Nanobody design against a pentapeptide repeat protein

The target is a pentapeptide repeat-containing protein, or possibly one domain of it.

Target sequence: MAEGTFKKVNFKEAVLSKAYAKAADFEGADFSNAVVDRVSFDGSNLKGSIFSNAVLSGTSFVGADLTDSDFTDTYMGEFNLRELCKNPTLKGTNPVTQAPTKESAGCK

Starting nanobody: QVQLQESGGGLVQAGGSLRLSCAVSGITFSKADMYWYRQAPGKQRELVAIIPSRARARYADSAKGRFTISRDNTKNTVYLQMDNLKPEDTAVYYCNALLENVDYWGQGTQVTVSS

Folding the sequences together gives this model.
């Protein structure tokens, strides 16, 4: 998956545990209800992506573009949530789900 | 010292059932995400099931409808109920805990399903 193009790909309910997804294009990709634990999305384009109800334990988003993403009801550890909330691109509103990005992740 | 100790494996006929247990010590079990993996001879280790500390269980396609993961936080133990077992389920089953980005692994328990 690294450095690949996966725009708007349907990953609903997929099991992607430990996948290597650095520097890839996932714009608009749908990970709803997926198991996406211990994955690195570092440096990836995740604009408009959907993670509703996904398991994100141990997953990294360092340097990812999270603009307009949806993190509604995601599960991740407290450390990973704090790191997610530091991402400056965690803003906007998902064009498909209408979720407000920062509020959907539970950041303050 | 962290320990994950699997038990409950063994030899079973096809169509039978087994219940695996994994007793965990040395970490805050109630905050850990718990997993079962398996590795068949000549194959890569694969996820079977996950039960996060605060979310619903999820299953690999090969396990759906036949296997049930559960946990008892008062006993620091995670379980895998395996029903309608098939020869393809023959593998070493590993308990895995993820807590604060650190993985802990058990040594595995052998499950062998005879035809």
């Amino acid at each position: 998956m690294a450095e690949g193009t996966f725009k708007k790909v349907n990953f609903k309910e997929a099991v992607l545990s430990k996948a290597y997804a650095k520097a890839a294009d996932f714009e608009g990709a749908d990970f709803s209800n997926a198991v996406v634990d211990r994955v690195s999305f570092d440096g990836s384009n995740l604009k408009g992506s959907i993670f509703s109800n996904a398991v994100l334990s141990g997953t990294s988003f360092v340097g990812a573009d999270l603009t307009d993403s949806d993190f509604t009801d995601t599960y991740m550890g407290e450390f990973n949530l704090r790191e997610l909330c530091k991402n400056p691109t965690l803003k906007g509103t998902n064009p498909v789900t209408q979720a407000p990005t920062k509020e959907s992740a539970g950041c303050k | 010292q962290v320990q994950l100790q699997e038990s409950g494996g063994g030899l079973v006929q096809a169509g039978g059932s087994l219940r695996l247990s994994c007793a965990v010590s040395g970490i805050t079990f109630s905050k850990a995400d718990m997993y079962w993996y398996r590795q068949a001879p000549g194959k890569q280790r694969e996820l079977v099931a996950i039960i996060p500390s605060r979310a619903r269980a999820r299953y690999a396609d090969s396990a759906k409808g036949r296997f049930t993961i559960s946990r008892d936080n008062t006993k620091n133990t995670v379980y895998l109920q395996m029903d309608n077992l098939k020869p393809e389920d023959t593998a070493v089953y590993y308990c895995n805990a993820l807590l604060e980005n650190v993985d802990y692994w058990g040594q595995g328990t052998q499950v062998t399903v005879s035809s």

The site is mostly loops, with a short helical stretch from Glu78 to Asn80. Numbering is sequential along each chain and follows no antibody scheme. All structures and outcomes here are computed, not measured. Each trial modifies the parent, the best design so far.

The first trial puts histidine in place of the binder's Arg58 (CDR2) and glutamine in place of Asn101 (CDR3). Arg58 lies against target Val35 and Val55 and hydrogen-bonds to the Asn53 backbone, while Asn101 grazes target Gly58, Phe79 and Asn80. The predicted effect on affinity is detrimental. No reliable binding mode emerges, and neither substitution can be blamed alone.

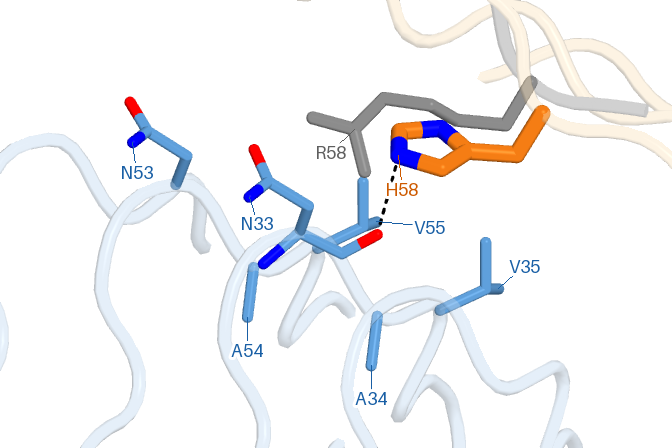
Histidine in place of Arg58 near target Asn33, Val35, Asn53 and Val55, with the old side chain gray, the new one orange and target residues blue. Dashes in these pictures mark polar contacts in a single prediction; a bond that most other predictions lack is treated as absent in the text.

Next, isoleucine replaces Ala55 in CDR2, which rests on target Tyr75. According to the prediction, this variant binds about as well as the parent. Isoleucine meets the same ring, so the added bulk seems to offer little.

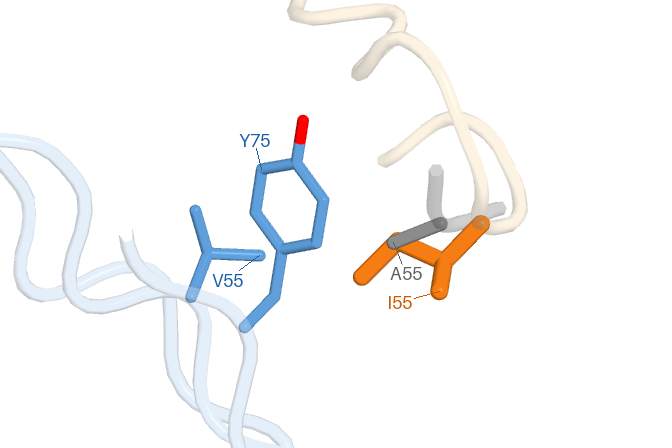
Isoleucine in place of Ala55, with target Val55 and Tyr75.

Tyrosine is tried in place of CDR1's Asp33, which hydrogen-bonds to target Ser57 and Tyr75 and leans on the latter. This makes the nanobody bind far worse in the model. Its placement becomes uncertain, possibly because the ring is too large.

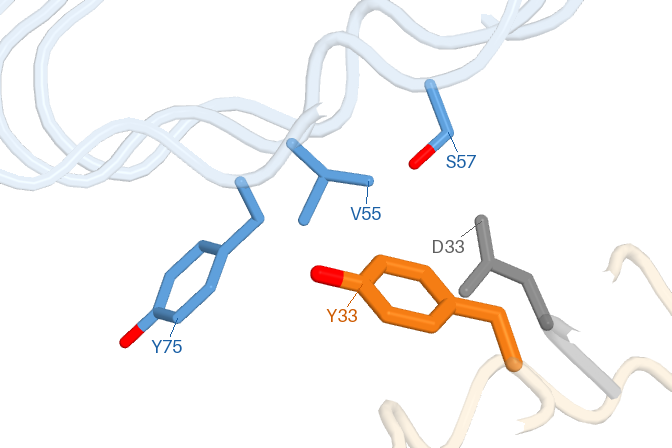
Tyrosine in place of Asp33, with target Val55, Ser57 and Tyr75.

Methionine takes the place of CDR2's Arg56, which hydrogen-bonds to target Asn33. Little effect on affinity is expected. Methionine finds no lasting contact, suggesting that the bond is dispensable.

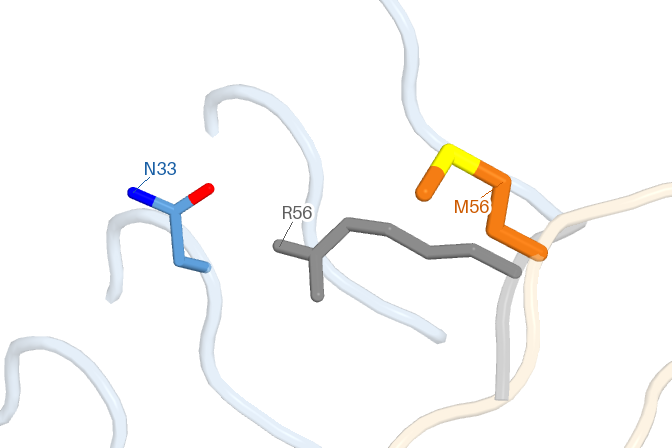
Methionine in place of Arg56, with target Asn33.

The following trial puts tyrosine in place of Lys31 and glutamate in place of Tyr35, both in CDR1. Lys31 brushes target Tyr75, while Tyr35 lies against Asp37 and Arg38 and hydrogen-bonds to Asp37. The variant is predicted to bind worse than the parent, and it cannot be placed reliably. Glutamate may be repelled by Asp37, but its effect is not isolated.

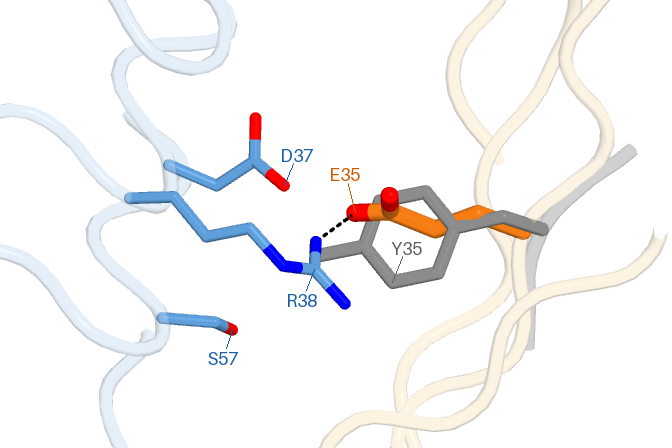
Glutamate in place of Tyr35, with target Asp37, Arg38 and Ser57.

Lysine replaces Arg58, which spans the target's Val35, Val55 and Asn53 backbone. Modelled binding stays about the same. Lysine keeps these contacts and also touches target Asn33, so either long, basic side chain appears to serve.

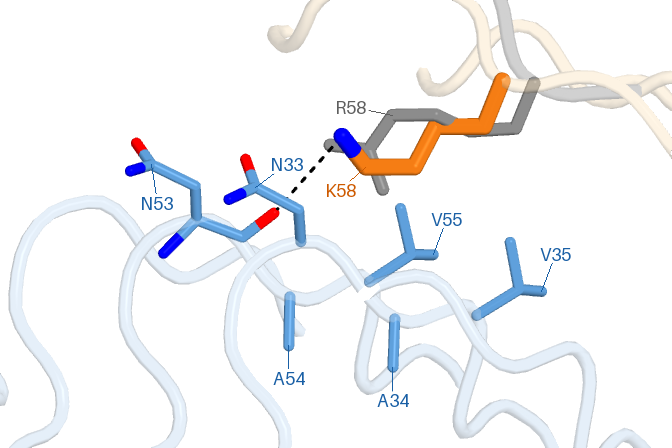
Lysine in place of Arg58, with target Asn33, Val35, Asn53 and Val55.

Methionine goes in place of Asp33, the partner of target Ser57 and Tyr75. The computed effect on affinity is detrimental. The complex is again poorly defined, perhaps because methionine is longer and cannot keep the hydrogen bonds.

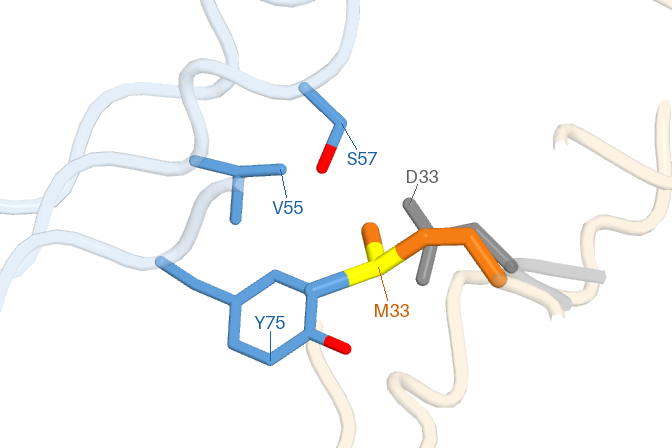
Methionine in place of Asp33, with target Val55, Ser57 and Tyr75.

Threonine is then tried in place of Asp33, with the same target neighbours. The prediction has it binding better, and it becomes the parent. Threonine sits against Ser57 and hydrogen-bonds to it, giving up Tyr75. Elsewhere, binder Lys31 gains a salt bridge with target Glu78, and binder Tyr37 loses its bond to Ser17. A small, neutral hydroxyl side chain seems to suit this spot.

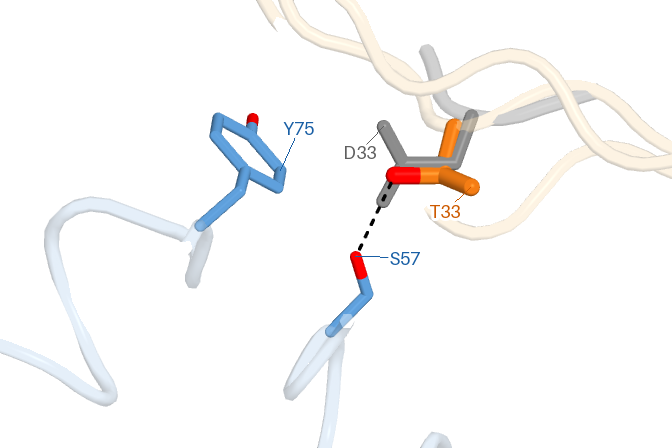
Threonine in place of Asp33, with target Ser57 and Tyr75.

Valine replaces Thr33, now bonded to target Ser57. This makes predicted binding far worse. Valine touches Tyr75 instead of Ser57. It has nearly the shape of threonine but no hydroxyl, so that group probably matters.

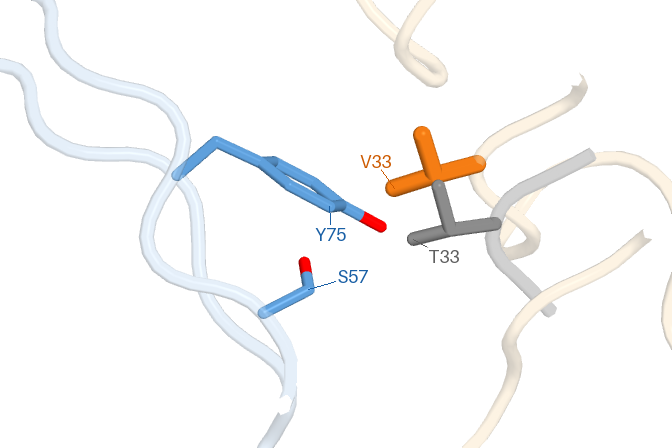
Valine in place of Thr33, with target Ser57 and Tyr75.

Arginine is next in place of Thr33, beside target Ser57. The expected effect on affinity is strongly detrimental. No dependable binding mode is found, as with tyrosine and methionine, which suggests limited room.

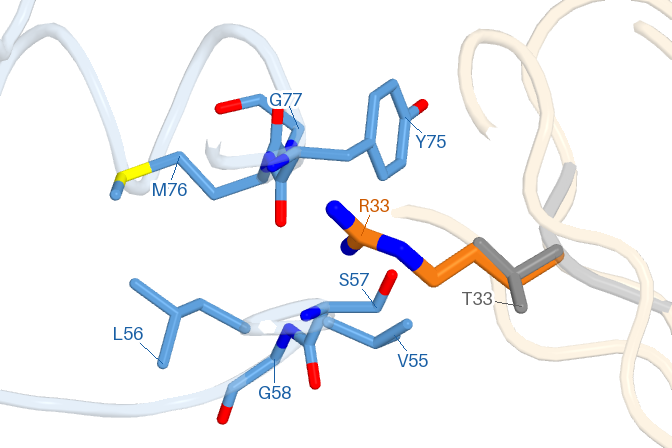
Arginine in place of Thr33, laid onto the parent's pose, with target Val55 through Gly58 and Tyr75 through Gly77.

Another trial combines aspartate in place of Thr33, which bonds to target Ser57, with isoleucine in place of CDR2's Arg54, which grazes Tyr75. The variant is predicted to bind worse than the parent. Aspartate bonds to Ser57 and Tyr75, and isoleucine rests on Tyr75, but binder Lys31 loses its salt bridge to Glu78. The decline fits the earlier preference for threonine, though isoleucine's share is unknown.

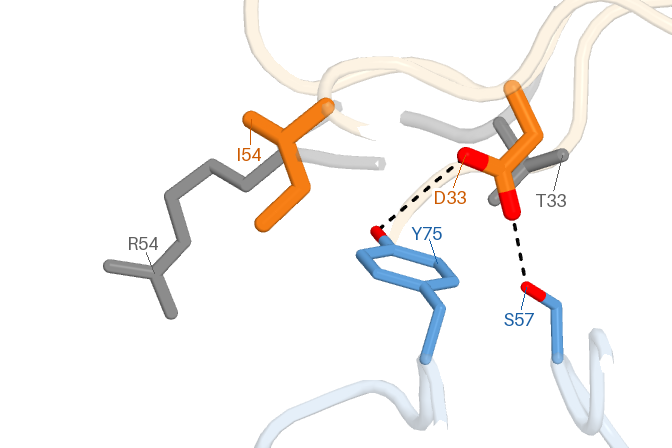
Aspartate in place of Thr33 and isoleucine in place of Arg54, with target Ser57 and Tyr75.

Lysine in place of Arg58 is now paired with glutamate in place of Asp103 in CDR3. Arg58 covers target Val35 and Val55 and bonds to the Asn33 and Asn53 backbones, while Asp103 forms a salt bridge with Arg38. The pair improves modelled binding and is carried forward. Lys58 keeps the valines and the Asn53 bond, and the longer Glu103 reaches target Lys18 as well as Arg38. That reach is a plausible cause, since lysine alone changed little on an earlier parent, but glutamate is never tested alone.

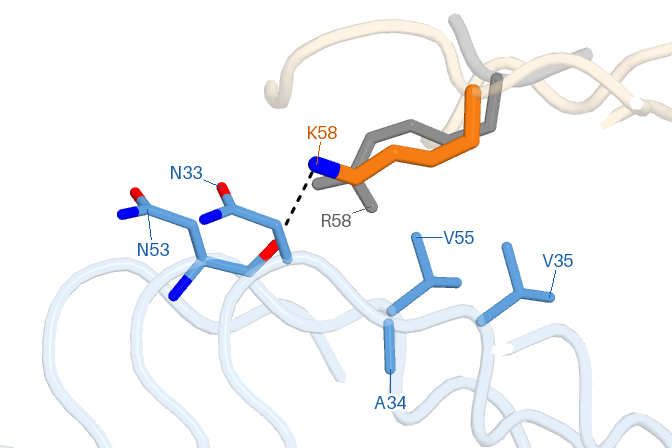
Lysine in place of Arg58, with target Asn33, Val35, Asn53 and Val55.

Leucine replaces CDR3's Asn96, which hydrogen-bonds to target Arg38. The predicted effect on affinity is beneficial, and this variant becomes the parent. Leucine only skims Arg38, so direct contacts do not explain the gain. Binder Glu100 loses a bond to the Phe79 backbone but also its closeness to the like-charged Glu78, which may help.

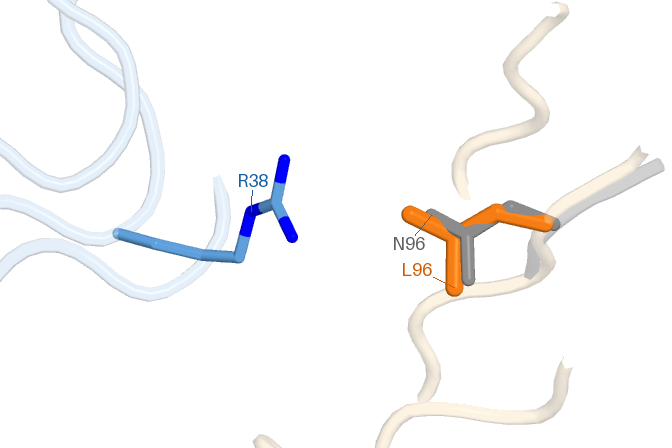
Leucine in place of Asn96, with target Arg38.

On this parent, aspartate alone replaces Thr33, still bonded to target Ser57. According to the prediction, the variant binds far worse. Aspartate keeps the Ser57 contacts, while binder Lys31 loses a backbone hydrogen bond with Tyr75. The Ser57 bond is apparently not enough, and burying a charge here may be costly.

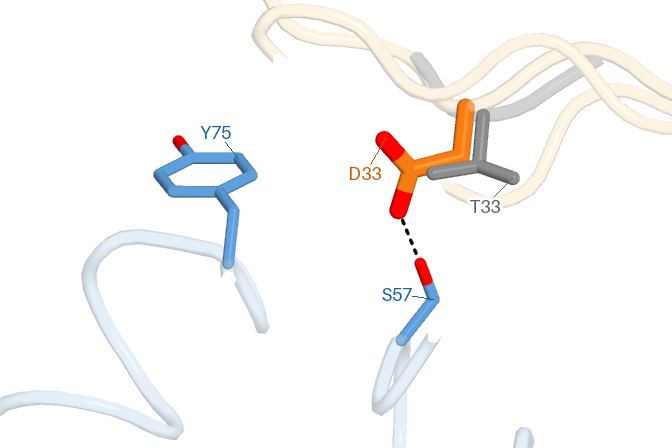
Aspartate in place of Thr33, with target Ser57 and Tyr75.

Aspartate in place of Thr33, at target Ser57, is then combined with arginine in place of Lys58, which touches target Asn33, Val35, Val55 and Asn53. This makes computed binding far worse. Aspartate bonds to Ser57 and Tyr75, and arginine keeps lysine's contacts except Asn33. Aspartate alone also does badly, so arginine need not be at fault.

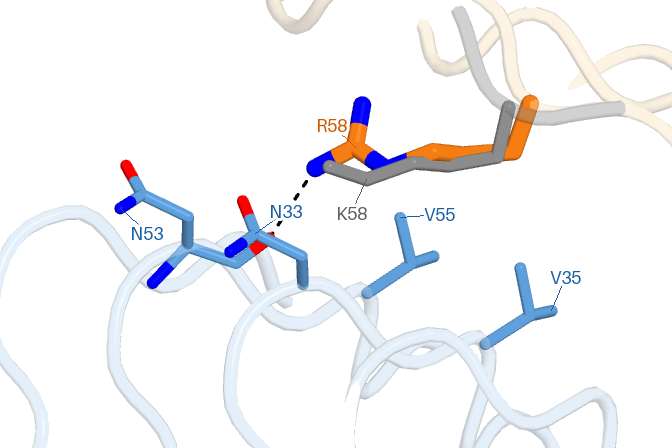
Arginine in place of Lys58, with target Asn33, Val35, Asn53 and Val55.

Isoleucine goes in place of Lys58, which crosses the target's valines and bonds to the Asn53 backbone. The expected effect on affinity is strongly detrimental. Isoleucine keeps the valines but loses Asn33 and the hydrogen bond, so hydrophobic contact alone seems insufficient.

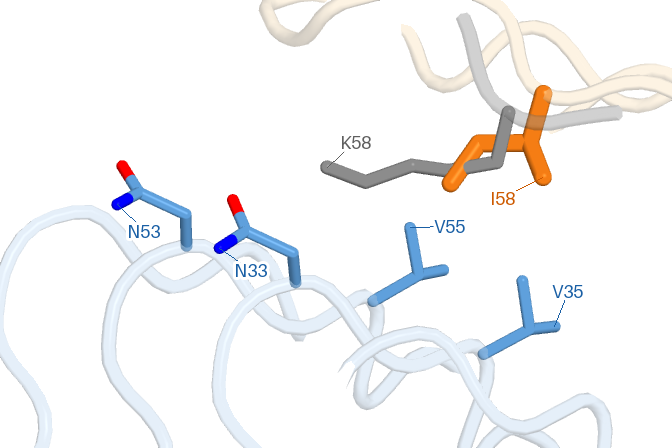
Isoleucine in place of Lys58, with target Asn33, Val35, Asn53 and Val55.

Leucine replaces CDR2's Ser53, which hydrogen-bonds to target Tyr75. The variant is predicted to bind better than the parent and is kept. Leucine lies against Tyr75, binder Arg54 gains contact with target Asp73 and Thr74, and binder Ala55 meets Asn53. Hydrophobic cover for the ring, together with the shifted loop contacts, probably outweighs the lost bond and the contacts given up by binder Lys31, Ile50 and Pro52.

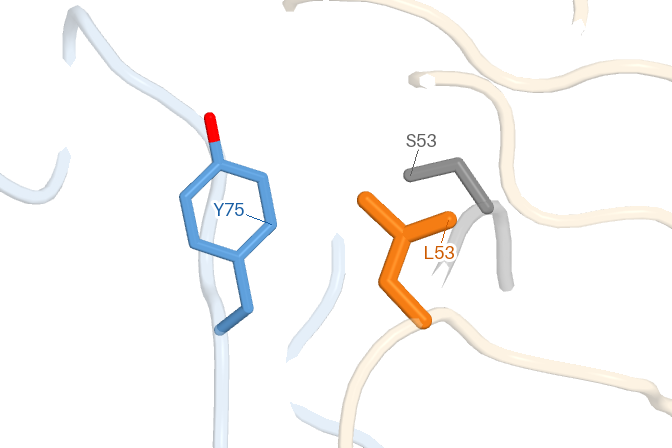
Leucine in place of Ser53, with target Tyr75.

This last variant is the best overall, carrying Thr33, Leu53, Lys58, Leu96 and Glu103. Its interface is confidently modelled, and it is predicted to bind far better than the starting nanobody.

Final sequence: QVQLQESGGGLVQAGGSLRLSCAVSGITFSKATMYWYRQAPGKQRELVAIIPLRARAKYADSAKGRFTISRDNTKNTVYLQMDNLKPEDTAVYYCLALLENVEYWGQGTQVTVSS

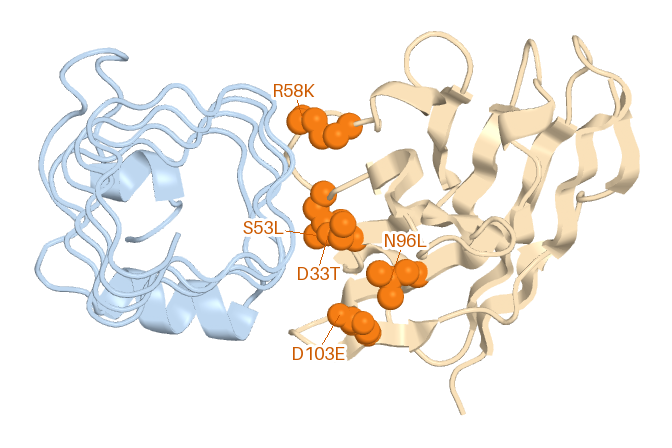
The final complex, with the target pale blue, the binder pale orange and side chains that differ from the start as orange spheres.

For this target, the predictions favor a small, neutral hydroxyl side chain at binder position 33 facing Ser57, and leucine at 53 against Tyr75. At 58 they favor lysine or arginine, long enough to cross the target's Val35 and Val55 and donate a hydrogen bond to the Asn53 backbone. Around target Arg38, the best design has leucine at 96 and glutamate at 103, the latter also reaching Lys18. It retains Tyr35 against target Asp37 and Lys31 paired with Glu78, though neither is tested singly. Binder positions 55 and 56 look tolerant, on one substitution each. The predictions argue against bulky, charged or purely hydrophobic side chains at 33, and against giving up the polar tip at 58.